Substitutions in a minibinder against a Bacillaceae antibiotic biosynthesis monooxygenase

The target, an antibiotic biosynthesis monooxygenase from Bacillaceae, has the sequence: MNVYIATGTLDFLKKIEKKYANEQMLAMLNENGAILLHETNGQTVFNEPRRFEVLESYGLLKKEGFVVMNNISVTNEGRPLFEHQFKQIAGTVVNTQGLTALRLLRPLSSNPYIIMTVWENKVLYQNWQSSNKTFDQLKVAFDGQHNIFTSVPNTNKYTIAEND

The starting binder, a minibinder of 73 residues, has the sequence: MKLTPEELLDLAFLALMAFMIGADEDSPNNKEAARILGIDPDDPDRSEKIKRKLFDLYNEFMRRYLEAKEAEQ

This is the structural model for those sequences.
Amino acid sequence: MNVYIATGTLDFLKKIEKKYANEQMLAMLNENGAILLHETNGQTVFNEPRRFEVLESYGLLKKEGFVVMNNISVTNEGRPLFEHQFKQIAGTVVNTQGLTALRLLRPLSSNPYIIMTVWENKVLYQNWQSSNKTFDQLKVAFDGQHNIFTSVPNTNKYTIAEND
Amino acid sequence: MKLTPEELLDLAFLALMAFMIGADEDSPNNKEAARILGIDPDDPDRSEKIKRKLFDLYNEFMRRYLEAKEAEQ
Repeated sequence: MNVYIATGTLDFLKKIEKKYANEQMLAMLNENGAILLHETNGQTVFNEPRRFEVLESYGLLKKEGFVVMNNISVTNEGRPLFEHQFKQIAGTVVNTQGLTALRLLRPLSSNPYIIMTVWENKVLYQNWQSSNKTFDQLKVAFDGQHNIFTSVPNTNKYTIAEND
Repeated sequence: MKLTPEELLDLAFLALMAFMIGADEDSPNNKEAARILGIDPDDPDRSEKIKRKLFDLYNEFMRRYLEAKEAEQ
């Protein structure tokens, strides 16, 4: 199963969506523009799409809802471990009230991974965000425990001392 | 290092979850995330700074985890 994403004007993308009404396509819009997402086991219909493999899938993509895409850049060495941790995240999220779909999209190029969640509406998405204790835990790690982050490697830069 | 591999994975997971629930400007957690990360909560660029900081932390904890696991073998 693959996902292909094209950009364009909403009017243009909606014409493509209508032309391929037998395909699983989802046009979506925000303040920055429009995209058309195509989920298929077949070939893309786009000329130069962004290309992804679907690694995790929950729920059917409905023609309605509020879509969140988290773009995540992962080093080549970190990819297997990131994909393992994503499965844990999916396990904590898939039963959330208001979640209608979830996809982990692995890039077929050097593009970022996408964690895509689809919600019945923005309010239910924000309720999930508010009910999570992650920032309480992060606050304890930062406010009272400087040592958790003090061993983060830094880059040391030097100027060679000139002899003159 | 003072952190165990298990602690490093827990911190990486925490950073990733924090990105998902707090990096958006419209998130109810956004200004709290900024404060915790040492970013001015009134900075108009705070959401981008939050995302960058959390990704840098995530990748750093994962890198340290992989190094720690290699050293155990």

The site is largely helical. One stretch of the target presents L81, F82, Q85 and I89, and another presents W128, Q129, T134, F135, L138 and F142, with strand and loop residues such as I115 and F149 completing the surface. The binder's first helix contacts both stretches, its second lies against F135, and its third reaches L81, Q85 and F149. All structures and outcomes here are computed, so every verdict on binding is a prediction from a modelled interface. Each mutant is made from, and compared with, the best design so far, called the incumbent.

The first mutant carries I21E. In the binder's first helix, I21 nestles among target W128, Q129, N132, T134 and F135, and its backbone hydrogen-bonds to Q129. The substitution is predicted to impair binding and is discarded. No reliable binding mode emerges for the mutant. A likely reason is that a carboxylate is costly to strip of water beside aromatic rings, with no positive partner among these neighbors.

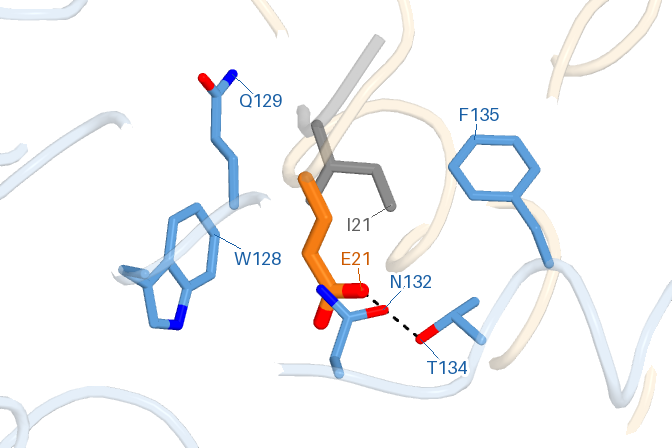
I21E among target W128, Q129, N132, T134 and F135, with the old side chain gray, the new one orange and target residues blue. The close-ups each come from a single predicted structure, whose polar contacts are dashed; the text follows the consensus of the predictions, so the two can differ.

The next mutant combines L16F and I36D. Binder L16, in the first helix, rests against target F82 and I89, while I36, in the second, meets F135, L138, K139 and F142. The pair ranks far worse and is dropped. Again the binder cannot be placed with confidence. The ring may crowd a space suited to leucine, and the aspartate brings charge to a mostly nonpolar patch, but their effects cannot be separated.

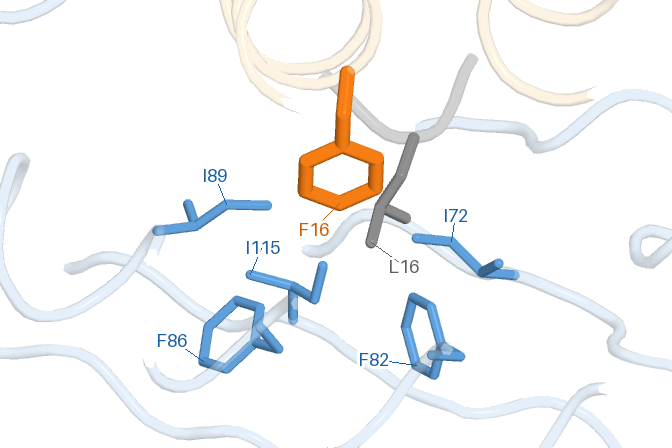
L16F with target I72, F82, F86, I89 and I115.

E32N alters a second-helix residue that has no persistent contact with the target. It is predicted to be neutral, and the incumbent stays. The asparagine finds no partner either. The binder settles somewhat differently, gaining a salt bridge from its D24 to target K157 and losing a hydrogen bond from its R64 to target S151, among other changes that apparently balance.

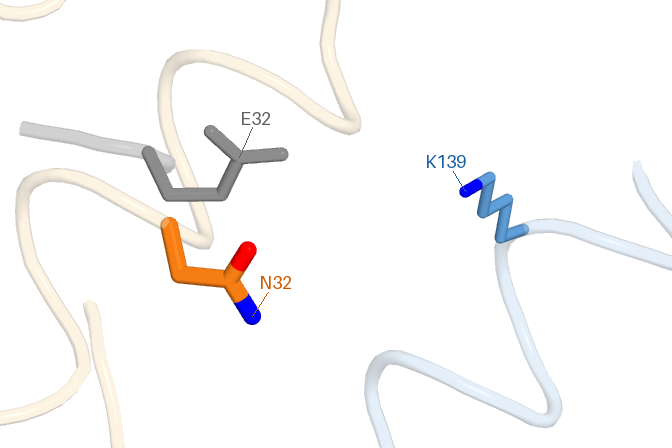
E32N near target K139.

L57I exchanges isomers in the third helix, where the leucine leans on target F149. The mutant ranks about level with the incumbent and is not retained. The binder repositions, and the isoleucine meets target F142 instead. Trading one aromatic neighbor for another plausibly costs little while the side chain stays hydrophobic.

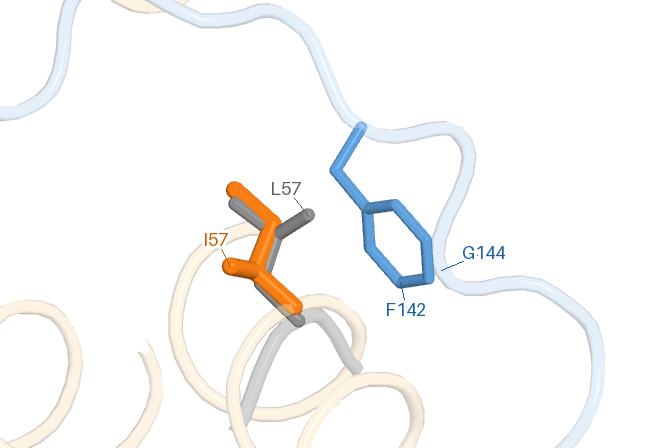
L57I near target F142 and G144, with the old binder overlaid on the new pose.

L9E introduces a charge early in the first helix, where L9 touches target L81 and makes a backbone hydrogen bond with Q85. The substitution is predicted to strengthen binding, and the mutant becomes the incumbent. The glutamate preserves both interactions, while the bond from binder R64 to target S151 disappears. These contacts do not explain the gain. Possibly the glutamate's methylene groups suffice against L81 while its charge remains in water.

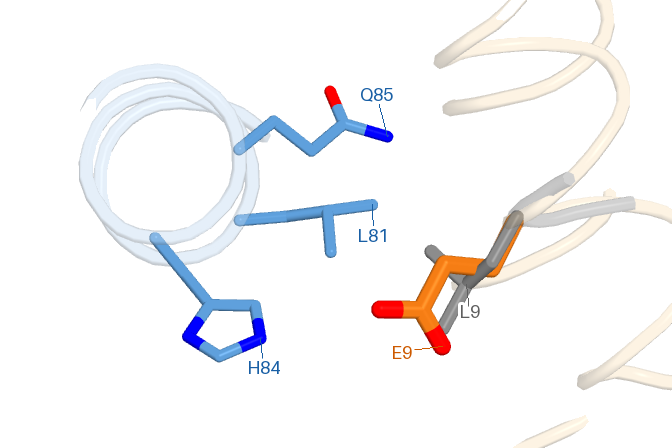
L9E beside target L81, H84 and Q85.

L14Y, I21V and R64V come together. In the incumbent, L14 of the first helix contacts target Q137, I21 occupies its niche by W128 and F135, and R64 of the third helix has no lasting partner. The predicted binding is essentially unchanged, so none is kept. Y14 adds contact with target L138 and a backbone hydrogen bond with T134. V21 holds W128, Q129 and N132 but loses T134 and F135, and V64 stays clear of the target. Gains and losses may cancel.

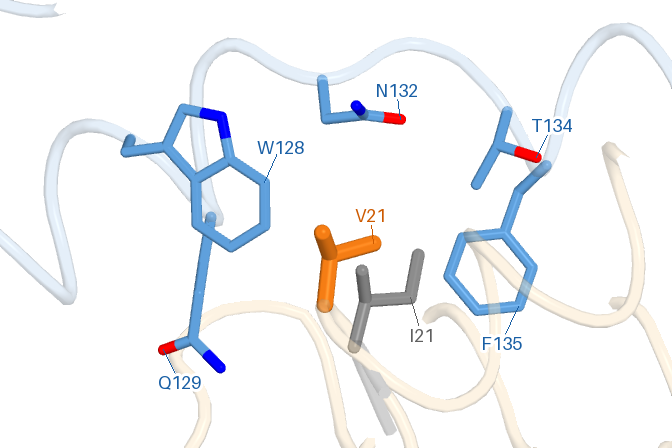
I21V with target W128, Q129, N132, T134 and F135.

M1N changes the binder's amino-terminal residue, which lies in a loop away from the interface. It is predicted to make no real difference and is left behind. The asparagine is just as uninvolved, which probably accounts for the result.

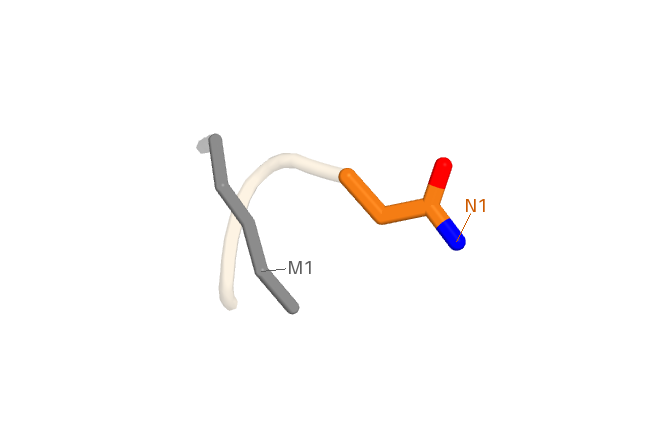
M1N, with the old binder overlaid on the new pose and no target residue near enough to draw.

Another mutant pairs D10K with I21V. D10, in the first helix, makes no regular target contact, and I21 is still surrounded by target W128, Q129, N132, T134 and F135. The combination ranks better, and both substitutions are carried forward. K10 acquires no partner, and V21 keeps the isoleucine's neighbors except T134. The contacts offer no clear cause, and neither substitution can be credited alone. Valine does appear compatible with this niche, presumably because it remains branched and nonpolar, unlike glutamate.

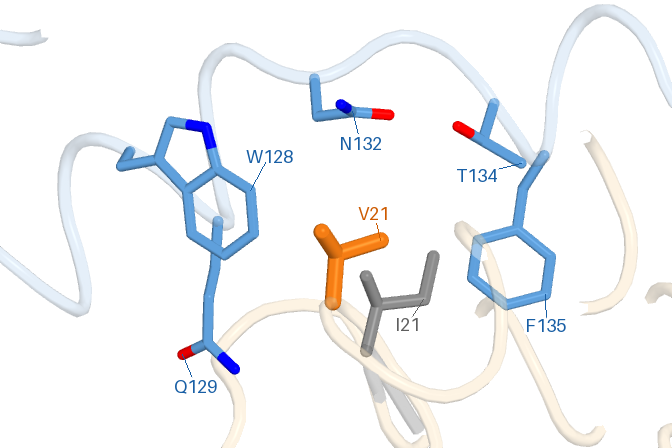
I21V in the D10K background, with target W128, Q129, N132, T134 and F135.

A33L enlarges a second-helix residue that faces target F135. It is predicted to be beneficial and joins the incumbent. The leucine also lies against F135, and binder N29 regains a contact with that ring lost in the preceding step, although binder M17 parts from target W128. Leucine probably covers more of the aromatic surface than a lone methyl group can.

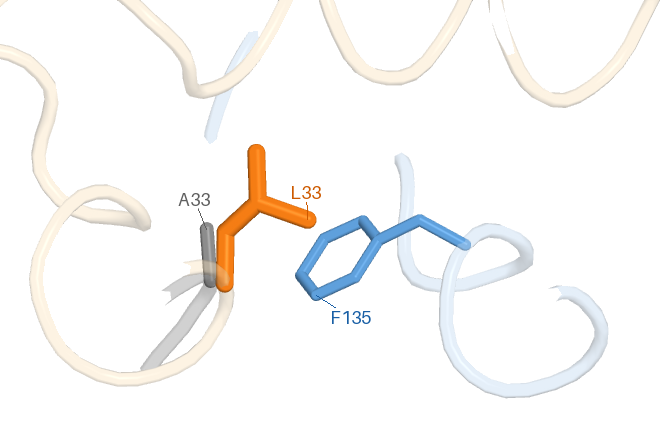
A33L against target F135.

L66Y lies late in the third helix, where the leucine only grazes target E77. The mutant ranks worse and is set aside. The tyrosine hydrogen-bonds to the backbone of E77 and contacts target G78, while binder L14 loses target L138. A hydrogen bond at the rim may be worth little, since water competes for it, and accommodating the ring may disturb packing elsewhere.

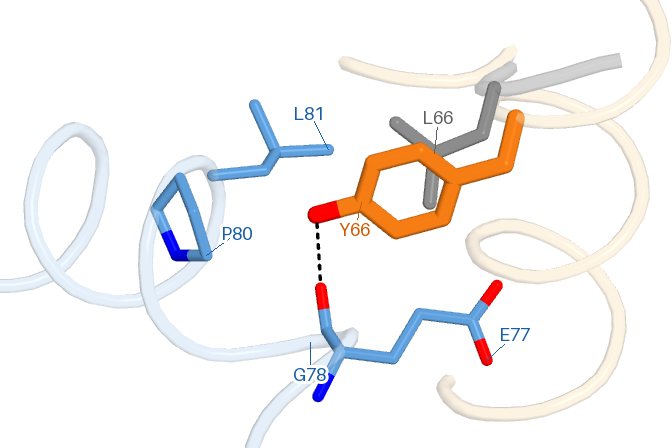
L66Y near target E77, G78, P80 and L81.

L14A trims a first-helix side chain that touches target T134, Q137 and L138. This is predicted to weaken binding, and the leucine stays. Alanine has the same neighbors, and binder F13 and M17 now reach T134 too. The smaller side chain probably buries less surface, even though its partners are unchanged.

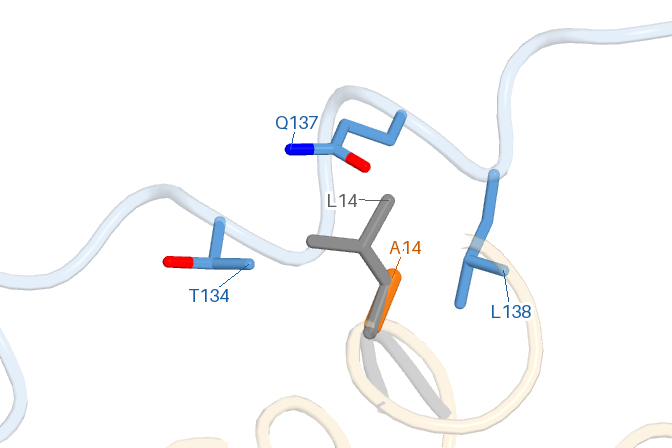
L14A with target T134, Q137 and L138.

Y58F removes a hydroxyl from the third helix. The tyrosine sets its ring against target F82 and hydrogen-bonds to Q85. The substitution is predicted to be strongly deleterious and is rejected. Phenylalanine keeps the F82 contact but loses the hydrogen bond, and a new salt bridge from binder E32 to target K139 does not make up the difference. The hydroxyl seems to matter greatly, perhaps because it satisfies a glutamine amide that the binder partly screens from water.

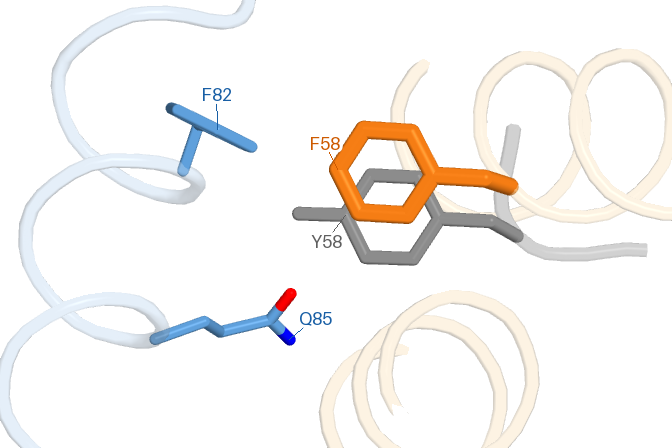
Y58F beside target F82 and Q85.

A18I adds bulk in the first helix, where the alanine lightly brushes target F135 and L138. The mutant ranks far worse, leaving the incumbent in place. The isoleucine contacts L138, but binder L14 loses that residue and binder V21 loses F135. The branched side chain probably acts as a wedge where the two proteins approach closely.

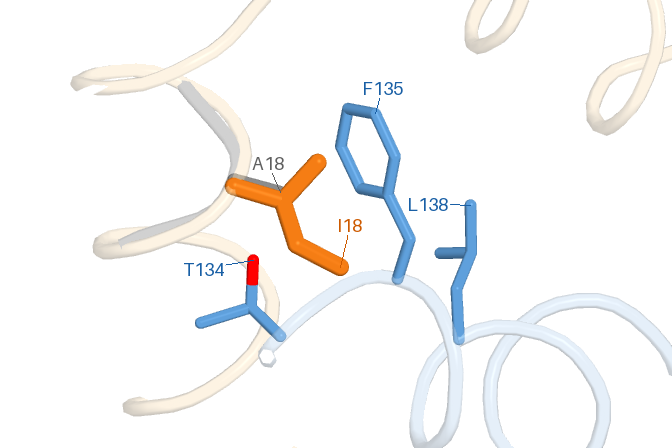
A18I with target T134, F135 and L138.

L14A and L66Y are then combined, replacing the leucine against target T134, Q137 and L138 and the leucine at the edge by E77. Together they are predicted to impair binding, and the pair is not adopted. A14 retains its neighbors, while Y66 bonds to the E77 backbone and touches target G78 and I148. Each substitution ranks worse alone, and the added contacts appear insufficient for either to rescue the other.

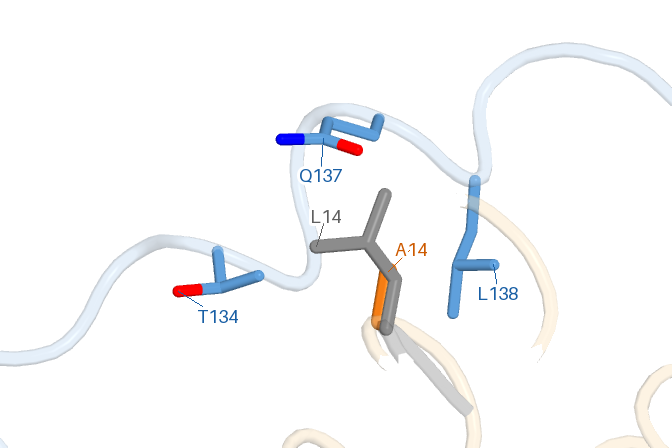
L14A in the L66Y background, with target T134, Q137 and L138.

A further mutant carries L14A, A15V and M62V. Binder L14 contacts target T134, Q137 and L138, the adjacent A15 just skims L138, and M62 in the third helix rests on L81. This mutant ranks better and becomes the incumbent with all its substitutions. A14 keeps Q137 and L138, V15 engages L138 more fully, and V62 has only glancing contact with target G78 and L81. Binder I36 also gains L138. Since L14A alone is unfavorable, its companions evidently change the balance. Moving bulk from position 14 to 15 may fit L138 better, but a contribution from M62V cannot be excluded.

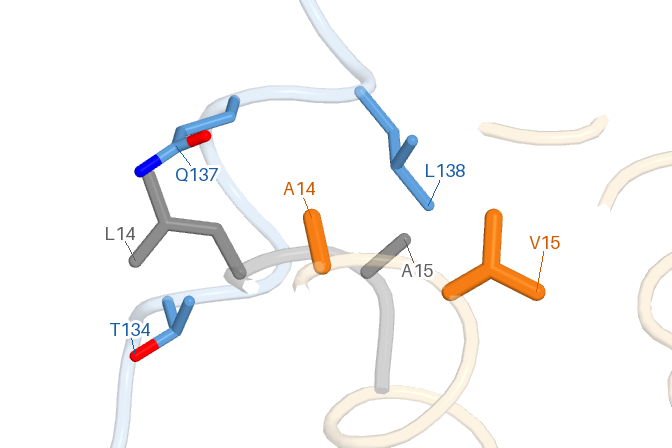
L14A and A15V with target T134, Q137 and L138.

L57K places a charge in the third helix, where the leucine now touches both target F142 and F149. The prediction is weaker binding, and the incumbent stands. Lysine keeps F142 and loses F149, and binder A14 loses target L138. Isoleucine also lacked the F149 contact yet was neutral in an earlier background, so the likelier problem is a charged, flexible side chain beside an aromatic patch.

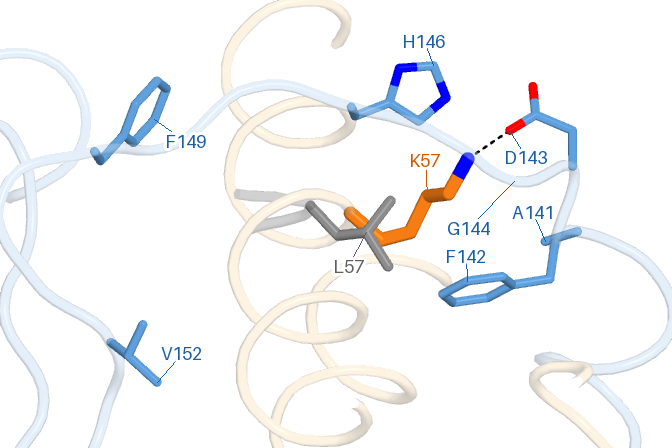
L57K near target F142, D143, H146 and F149.

The best design overall carries L9E, D10K, L14A, A15V, I21V, A33L and M62V. It ranks far better than the starting binder, and its interface is modelled with confidence. Its sequence is: MKLTPEELEKLAFAVLMAFMVGADEDSPNNKELARILGIDPDDPDRSEKIKRKLFDLYNEFVRRYLEAKEAEQ

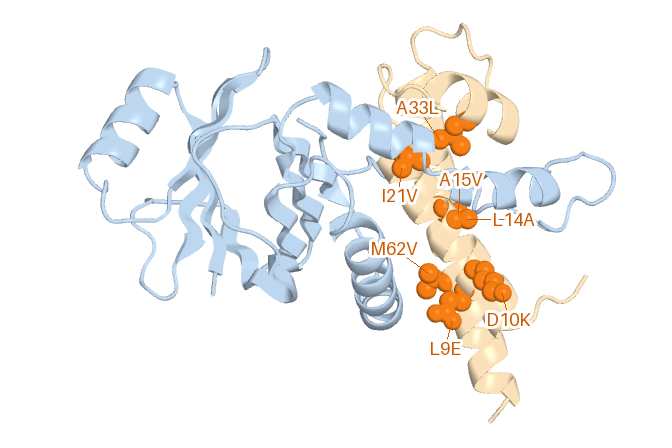
The final complex, with the target pale blue, the binder pale orange and side chains that differ from the start as orange spheres.

Against this target, the predictions favor a hydrophobic first helix with closely matched side-chain sizes. Binder F13, L16, M17 and M20 gather around target I89, position 21 suits valine or isoleucine beside W128 and F135, and position 18 does best kept small. In the second helix, leucine is preferred to alanine at 33 against target F135, with I36 covering F135 and L138. In the third, position 57 suits an aliphatic residue near target F142 and F149, and position 58 calls for tyrosine, its hydroxyl bonded to target Q85. Glutamate is favored at 9, and alanine at 14 only in the company of V15 and V62.

The predictions disfavor glutamate at 21, lysine at 57, isoleucine at 18, phenylalanine at 58, tyrosine at 66, and the pairing of F16 with D36. Added contacts alone are a poor guide: the modelled site rewards nonpolar cover that fits without crowding, together with a well-placed hydrogen bond to target Q85.